Primosomal replication protein N, from a Gammaproteobacteria bacterium, is the target, and the binder is a nanobody of 115 residues.

Target sequence: MTDVPANVLVIEGLVVQPPEIRVSPAGIPISRFAIEHLSMCEEAGLPREVRFRLAVVATGEDLRPQVAELQAGRRIRVQGFLARAGFRSAEHSLVLHAQSIEILHDANR

Starting nanobody: EVQLVESGGGLVQTGDSLRLSCAASGSTYGISQMAWFRQAPGKQRELVARVGSDGSTAYADFAKVRFTISRDTAKQTVYLQMSSLRPEDTAVYYCAVVRGLRIYWGQGTQVTVSS

This is the structural model for those sequences.
Amino acid sequence: MTDVPANVLVIEGLVVQPPEIRVSPAGIPISRFAIEHLSMCEEAGLPREVRFRLAVVATGEDLRPQVAELQAGRRIRVQGFLARAGFRSAEHSLVLHAQSIEILHDANR
Amino acid sequence: EVQLVESGGGLVQTGDSLRLSCAASGSTYGISQMAWFRQAPGKQRELVARVGSDGSTAYADFAKVRFTISRDTAKQTVYLQMSSLRPEDTAVYYCAVVRGLRIYWGQGTQVTVSS
Repeated sequence: MTDVPANVLVIEGLVVQPPEIRVSPAGIPISRFAIEHLSMCEEAGLPREVRFRLAVVATGEDLRPQVAELQAGRRIRVQGFLARAGFRSAEHSLVLHAQSIEILHDANR
Repeated sequence: EVQLVESGGGLVQTGDSLRLSCAASGSTYGISQMAWFRQAPGKQRELVARVGSDGSTAYADFAKVRFTISRDTAKQTVYLQMSSLRPEDTAVYYCAVVRGLRIYWGQGTQVTVSS
């Protein structure tokens, strides 16, 4: 949205472990997992290997089909927004709130 | 495990073009990034260009005008088309591939540009 501050992340990674699924008091499914990202990029003219884990939460019924396919090692692309992990979390403890999840398959499959 | 086979390096003159190729074979499922790096004597290895699984590309400043990276996904091969070569492009050029949580490197191919 052009009149809303930007907060969009698109990232690829491998699912670390199968999602932990809970149901909120309102009956809404909440799935929590992590992805591990690895890429090679450049920063200030120097090569940089970028490797980290990122916590992901998928809330609601719309993402249930994709969440059901998540298993360790599955390669996915997630788009969503970043938010603090919880009210009392350290200011830099961020979680990616997924708005879409794409299961990535090799073209040769 | 990914095996990388590089080709296309050599000795050329200023102004010439070269096309480097790097074919990935073996366990190539899940390759997320392919890239070219180079290392000149006495310098750090530096990115030349990279291409992601979605076809997106990025280039170092020195490469933006004269070099083009491309990927043939069916062959899992990455190319670097180099034009208007200059003596400062002399380096060992390395192919690199990210698959899953591992980075694989080729052994490199020498490009030498004489004046």

The site lies mostly on strands, which bear the target's hydrophobic L14, L38 and M40 among charged residues such as E36, R51 and R75. A loop from H105 to N108 completes it.

Every structure and binding effect here is computed, and none is measured. Numbering is sequential along each chain, with no antibody scheme. All swaps are in the binder, and each round is compared with the working design, the best so far. That is initially the starting nanobody, which cannot be placed confidently on the target.

## Round 1: positions 29 and 32

Q: Is the Y29M, S32N variant expected to keep, gain or lose binding?

A: It is likely to lose binding. In CDR1, an aromatic ring becomes a flexible chain and a small hydroxyl becomes an amide. Neither design has a reliable pose, so no contacts explain the result. The starting nanobody stays.

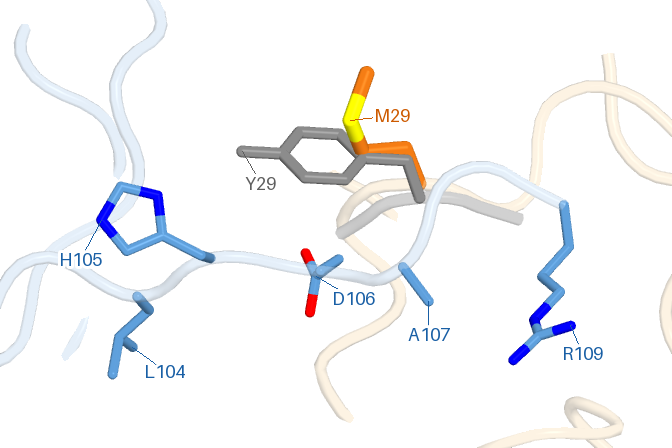
Y29M beside target residues L104 to A107 and R109, with the old side chain gray, the new one orange and the target's residues blue. These views use one predicted model apiece and draw its polar contacts as dashes; a bond that most other predictions lack is treated as absent in the text.

## Round 2: positions 30 and 100

Q: With G30T and G100R, is predicted binding stronger or weaker?

A: Stronger, and a pose emerges. In CDR1, T30 rests against the target's D106, and their backbones share a hydrogen bond. In CDR3, R100 lies along the target's L14, hydrogen-bonds to the G73 backbone and forms a salt bridge with D106. Arginine's long stem and positive tip suit a hydrophobic patch near an acid, and glycine offers neither. The swaps share the credit and both enter the working design.

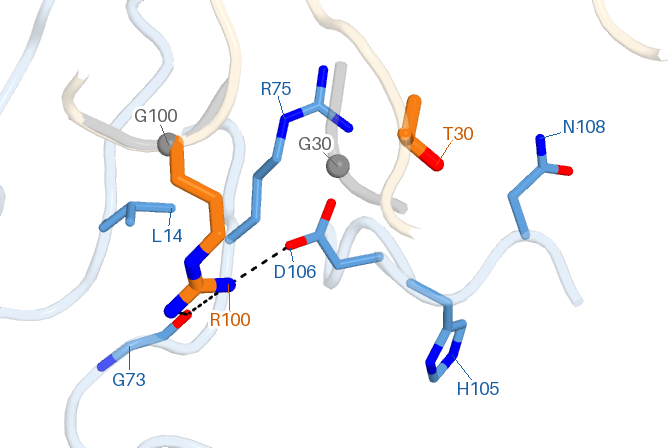
G30T and G100R with target residues L14, G73, R75, H105, D106 and N108.

## Round 3: positions 29 and 59

Q: Do Y29H and Y59I raise, lower or preserve predicted binding?

A: They lower it, and the pose becomes uncertain. The binder's Y29 leans on the target's D106, while Y59 in CDR2 has no lasting contact. That casts suspicion on the smaller, more polar histidine, though the pair cannot prove it. Neither swap is kept.

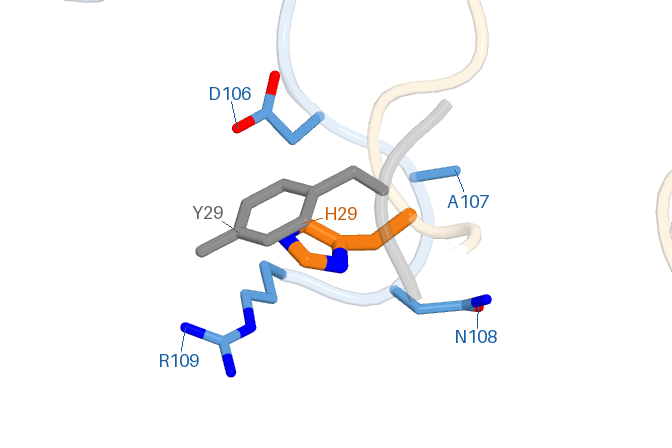
Y29H with target residues D106 to R109.

## Round 4: positions 28 and 101

Q: Are T28Q and L101W predicted to weaken or strengthen binding?

A: They weaken it greatly, leaving no dependable pose. In the working design, T28 in CDR1 bonds backbone to backbone with the target's N108. L101 in CDR3 nestles against the target's L14 and E36, and its backbone hydrogen-bonds to R51. Tryptophan may be too bulky there. Both swaps are dropped.

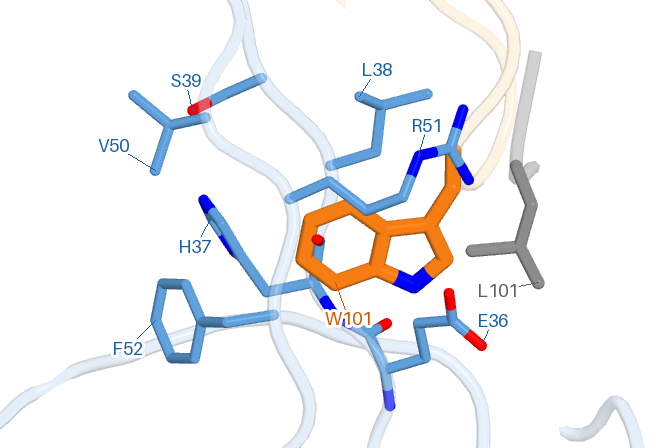
L101W, laid onto the earlier design's pose, with target residues E36 to S39 and V50 to F52.

## Round 5: positions 29 and 30

Q: Should we expect Y29F with T30S to keep, gain or lose binding?

A: It is likely to keep it. F29 touches the target's D106 as tyrosine does, so the hydroxyl seems dispensable. S30 retains a backbone hydrogen bond to D106 but, a methyl group short, no longer rests against it. The salt bridge from the binder's R100 to D106 also disappears. With no net gain, the working design stands.

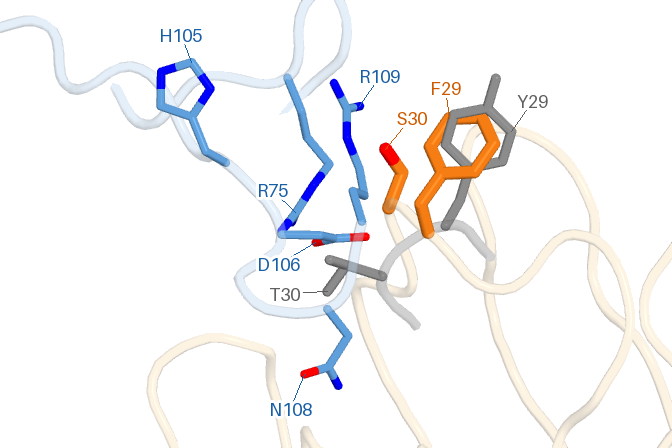
T30S and Y29F with target residues R75, H105, D106, N108 and R109.

## Round 6: positions 28 and 100

Q: Is modelled binding stronger or weaker with T28K and R100V?

A: Much weaker, and the binder's placement is unclear. Valine is short and uncharged, so it cannot copy arginine's bonds to the target's G73 and D106. Lysine might also unsettle the backbone bond between position 28 and the target's N108. The variant is set aside.

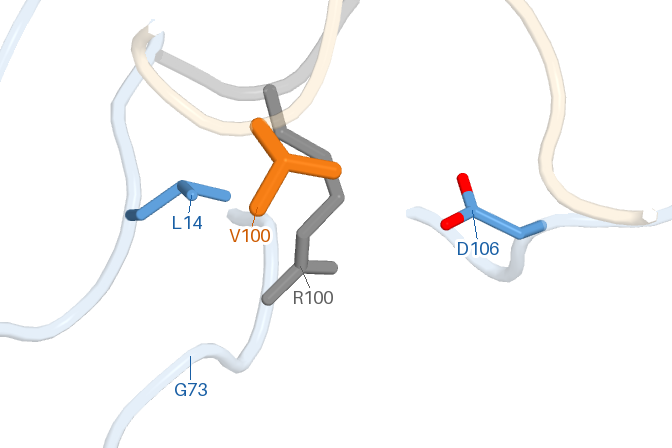
R100V with target residues L14, G73 and D106.

## Round 7: positions 100 and 101

Q: Does the R100Y, L101Y pair raise, lower or preserve computed binding?

A: It lowers it sharply, with no trustworthy pose. Both original residues touch the target's L14. Two tyrosines probably fit that surface poorly, and they remove the charge that pairs with the target's D106. R100 and L101 stay.

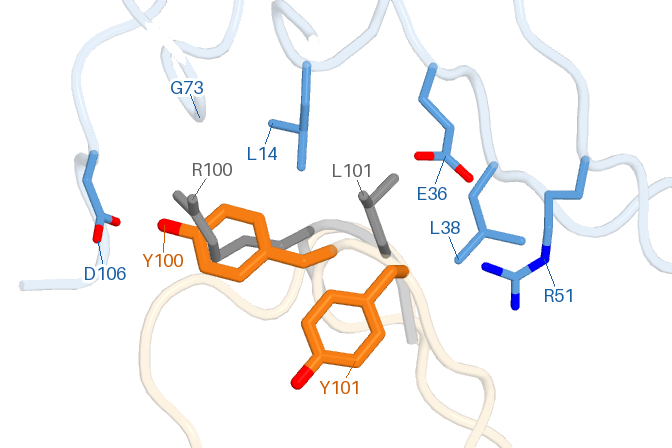
L101Y and R100Y with target residues L14, E36, L38, R51, G73 and D106.

## Round 8: positions 30 and 100

Q: Do T30S and R100G weaken or strengthen predicted binding?

A: They weaken it, and the pose is no longer secure. Both original residues engage the target's D106. Since T30S is tolerated alongside Y29F, the likelier cause is glycine, which strips away the side chain that reaches the target's L14, G73 and D106. Neither is adopted.

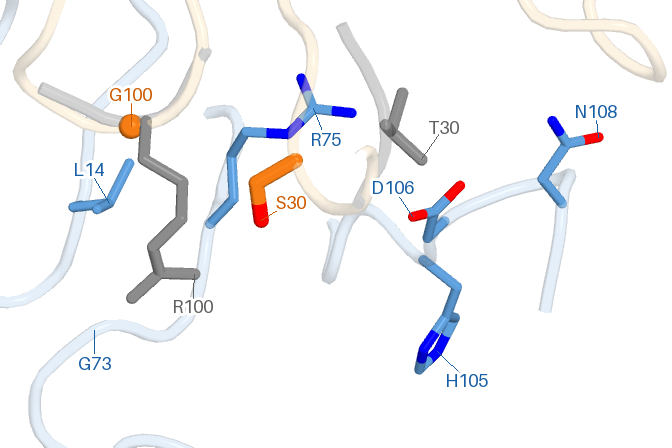
T30S and R100G with target residues L14, G73, R75, H105, D106 and N108.

## Round 9: positions 29 and 101

Q: Would Y29N with L101V be expected to keep, gain or lose binding?

A: It is likely to lose a great deal, and no clear pose remains. Asparagine removes the ring beside the target's D106. Valine is hydrophobic but shorter than leucine, and may fall short of the target's L14 and E36. The working design is unchanged.

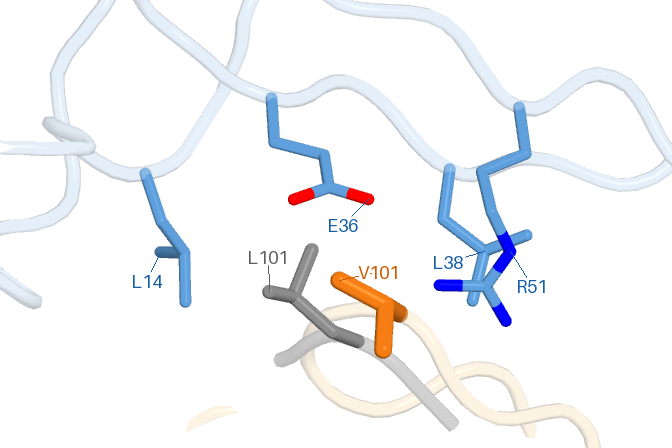
L101V, laid onto the earlier design's pose, with target residues L14, E36, L38 and R51.

## Round 10: positions 101 and 102

Q: Stronger or weaker: what is the prediction for binding with L101V and R102I?

A: Far weaker, without a settled pose. R102 in CDR3 only grazes the target's L38, so it has little contact to lose. L101V has now appeared in two large losses, suggesting that leucine's shape matters as well as its hydrophobicity. Both swaps are discarded.

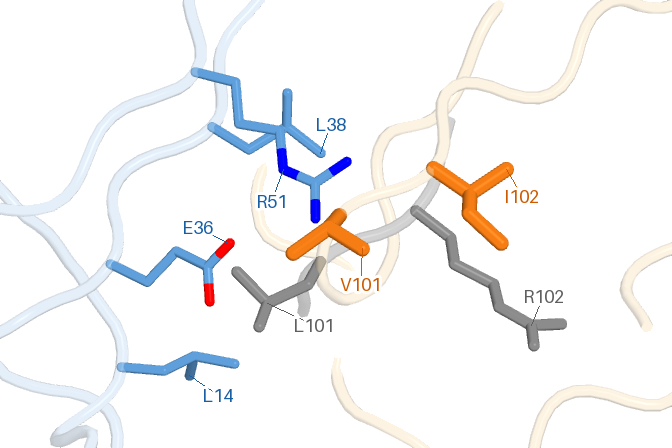
L101V and R102I with target residues L14, E36, L38 and R51.

## Round 11: positions 28 and 102

Q: Are T28H and R102P expected to raise, lower or preserve binding?

A: They lower it greatly and leave the pose in doubt. Histidine could disturb the backbone pairing with the target's N108. Proline restricts the backbone and could bend CDR3 next to the binder's L101. Either may be responsible, and neither is kept.

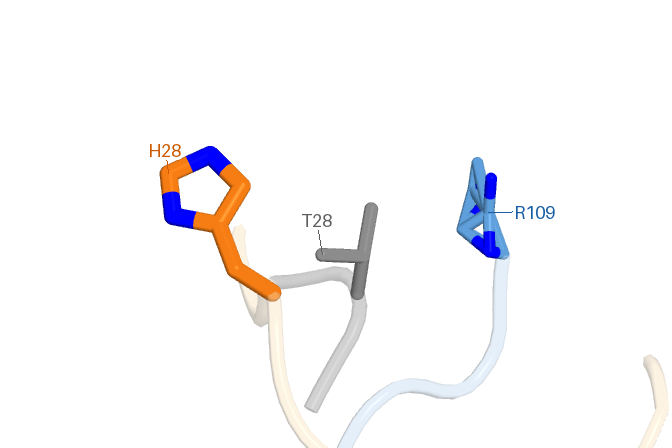
T28H, laid onto the earlier design's pose, with target residue R109.

## Round 12: positions 32 and 96

Q: Do S32K and A96I weaken or strengthen modelled binding?

A: They weaken it severely, and the binder cannot be placed reliably. S32 brushes the target's R75, so lysine would bring like charges together. A96, at the base of CDR3, sits against the target's M40, where isoleucine may lack room. Both original residues stay.

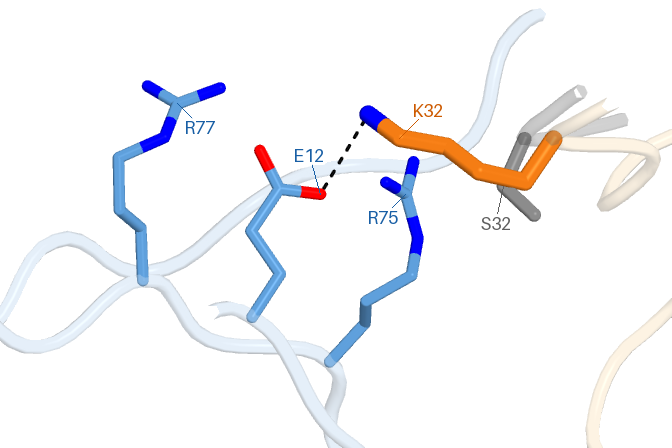
S32K with target residues E12, R75 and R77.

## Round 13: positions 28 and 29

Q: Is the T28E, Y29H variant predicted to keep, gain or lose binding?

A: It is likely to lose binding, and its pose is uncertain. The original residues meet the target's N108 and D106. Glutamate adds negative charge near that aspartate, and histidine again replaces the larger ring, so either could loosen CDR1's hold. The variant is dropped.

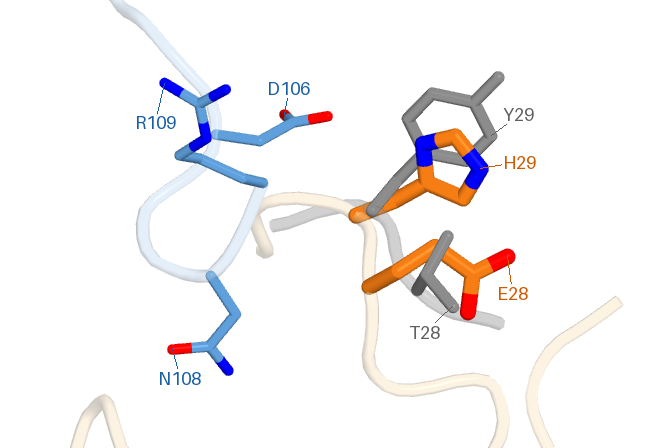
T28E and Y29H with target residues D106, N108 and R109.

## Round 14: positions 98 and 101

Q: Do V98L and L101N make predicted binding stronger or weaker?

A: Much weaker, with no convincing pose. V98 in CDR3 lies against the target's L38 and M40, and leucine changes its shape. Asparagine puts a polar amide where L101 meets the target's L14, plausibly the greater cost. Neither carries forward.

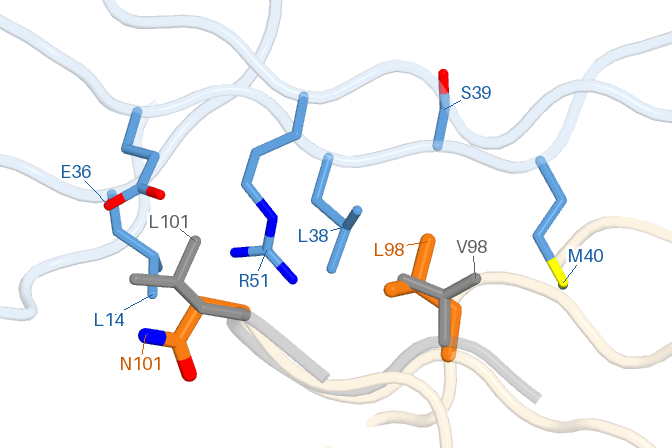
L101N and V98L with target residues L14, E36, L38, S39, M40 and R51.

## Round 15: positions 100 and 102

Q: Do R100M and R102K raise, lower or preserve expected binding?

A: They lower it, and confidence in the pose is lost. Lysine keeps the charge at a position that hardly meets the target. Methionine resembles arginine's stem but lacks the tip that bonds to the target's G73 and D106, suggesting that length alone is insufficient. The working design holds.

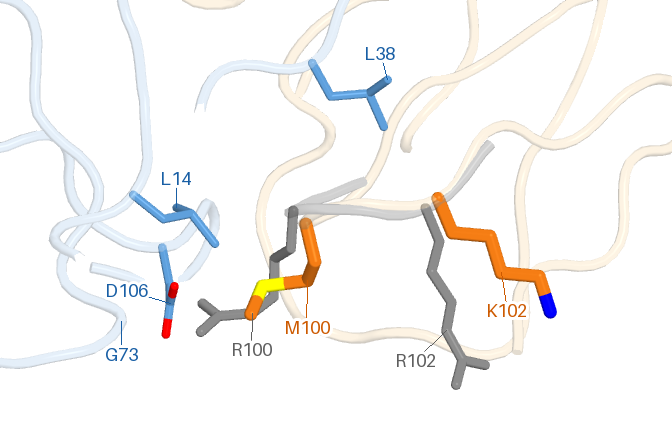
R100M and R102K with target residues L14, L38, G73 and D106.

## Round 16: positions 35 and 102

Q: Are A35I and R102T predicted to weaken or strengthen binding?

A: They strengthen it greatly. A35 in CDR1 scarcely reaches the target's M40, whereas I35 presses against it, a good hydrophobic match. T102 skims the target's L38, as arginine does. The gain comes despite losing the backbone pairing of the binder's T30 with the target's D106, and the contact of framework L47 with the target's E42. I35 offers the clearer explanation, but its effect is not isolated. Both swaps join the working design.

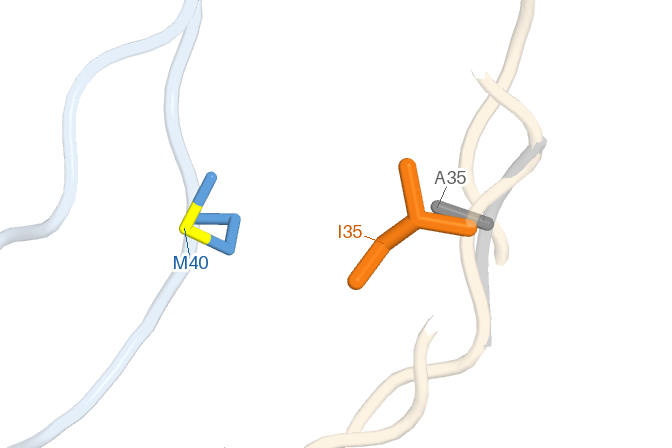
A35I with target residue M40.

## Round 17: positions 59 and 99

Q: Is the Y59I, R99V variant expected to keep, gain or lose binding?

A: It is likely to gain binding. Y59 now just brushes the target's E42, while I59 has no consistent contact, nor does CDR3 position 99 before or after. Direct contacts therefore do not explain the gain. Elsewhere, the binder's S27 and T28 gain backbone hydrogen bonds to the target's N108, and T30 gains a bond to the target's H105 backbone, hinting at an indirect effect on CDR1. Both swaps are kept.

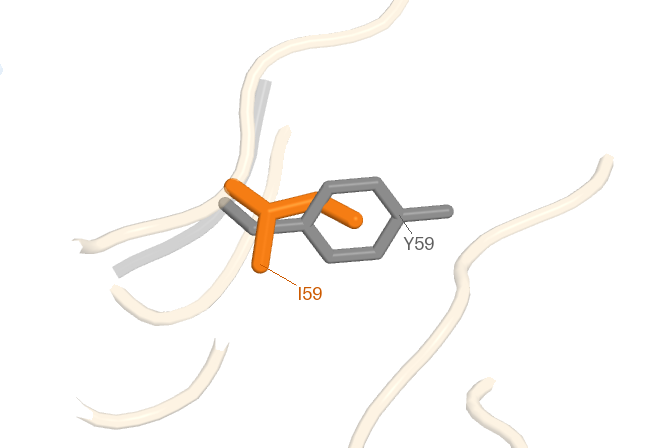
Y59I, with no target residue close enough to be drawn.

## Round 18: positions 50 and 98

Q: With R50M and V98I, is computed binding stronger or weaker?

A: Neither; it is about equal. R50 in CDR2 hydrogen-bonds to the backbone of the target's M40, whereas M50 lies against M40 and C41. I98 keeps valine's contact with the target's L38 and adds S39. The added packing may offset the lost bond. The working design stays as it is.

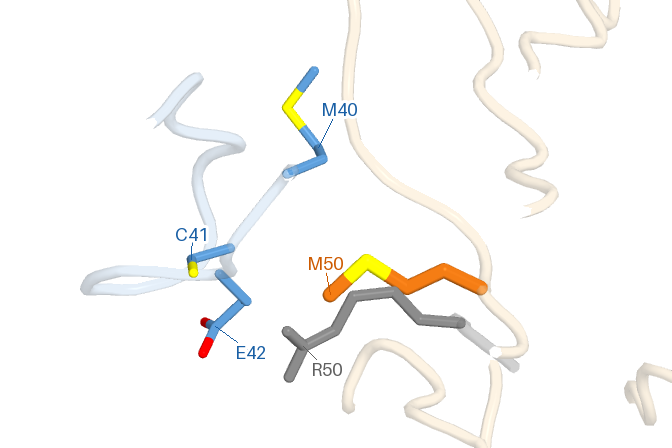
R50M with target residues M40, C41 and E42.

## Round 19: positions 98 and 101

Q: Do V98W and L101W raise, lower or preserve predicted binding?

A: They lower it steeply, leaving no credible pose. V98 fits against the target's L38, and L101 against its L14 and E36. Two large rings probably crowd these surfaces. Both swaps are rejected.

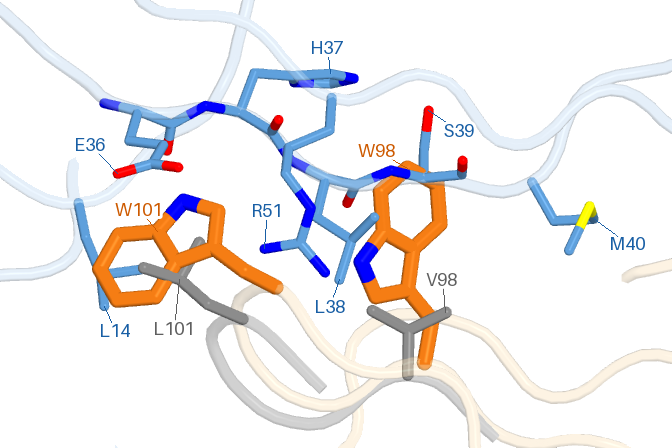
L101W and V98W, laid onto the earlier design's pose, with target residues L14, E36 to M40 and R51.

## What this target wants

The best design overall comes from round 17 and carries G30T, A35I, Y59I, R99V, G100R and R102T. It is predicted to bind far better than the start, with moderate confidence in the interface.

Final sequence: EVQLVESGGGLVQTGDSLRLSCAASGSTYTISQMIWFRQAPGKQRELVARVGSDGSTAIADFAKVRFTISRDTAKQTVYLQMSSLRPEDTAVYYCAVVVRLTIYWGQGTQVTVSS

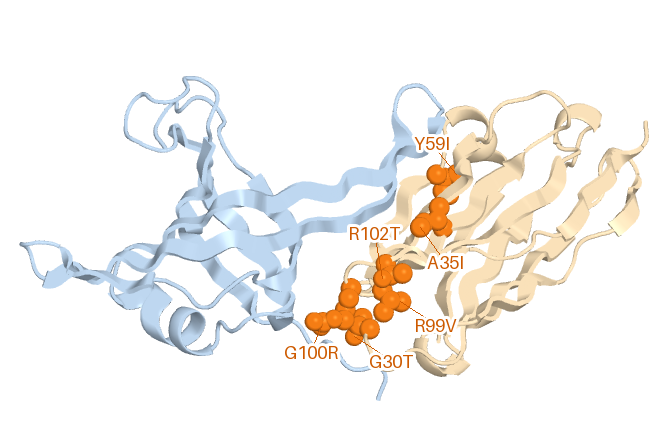
The final complex, with the target pale blue, the binder pale orange and side chains that differ from the start as orange spheres.

On the target's strands, the predictions favor hydrophobic side chains of fitting size. The binder's L101 meets the target's L14 and E36, and V98 and I103 meet its L38. The binder's I35, F37 and I103 gather around the target's M40, whose backbone takes hydrogen bonds from Q33 and R50. Isoleucine at 98 with methionine at 50 is tolerated.

At the target's loop, they favor arginine at binder position 100, linking the target's L14, G73 and D106. They also favor a CDR1 that hydrogen-bonds along the target's H105 to N108, with threonine at 28, tyrosine or phenylalanine at 29, and threonine or serine at 30.

The predictions argue against replacing the binder's L101, R100 or T28, putting smaller polar residues at 29, or combining lysine at 32 with extra bulk at 96. Because every swap comes with a partner, these preferences remain inferences, firmest where they recur.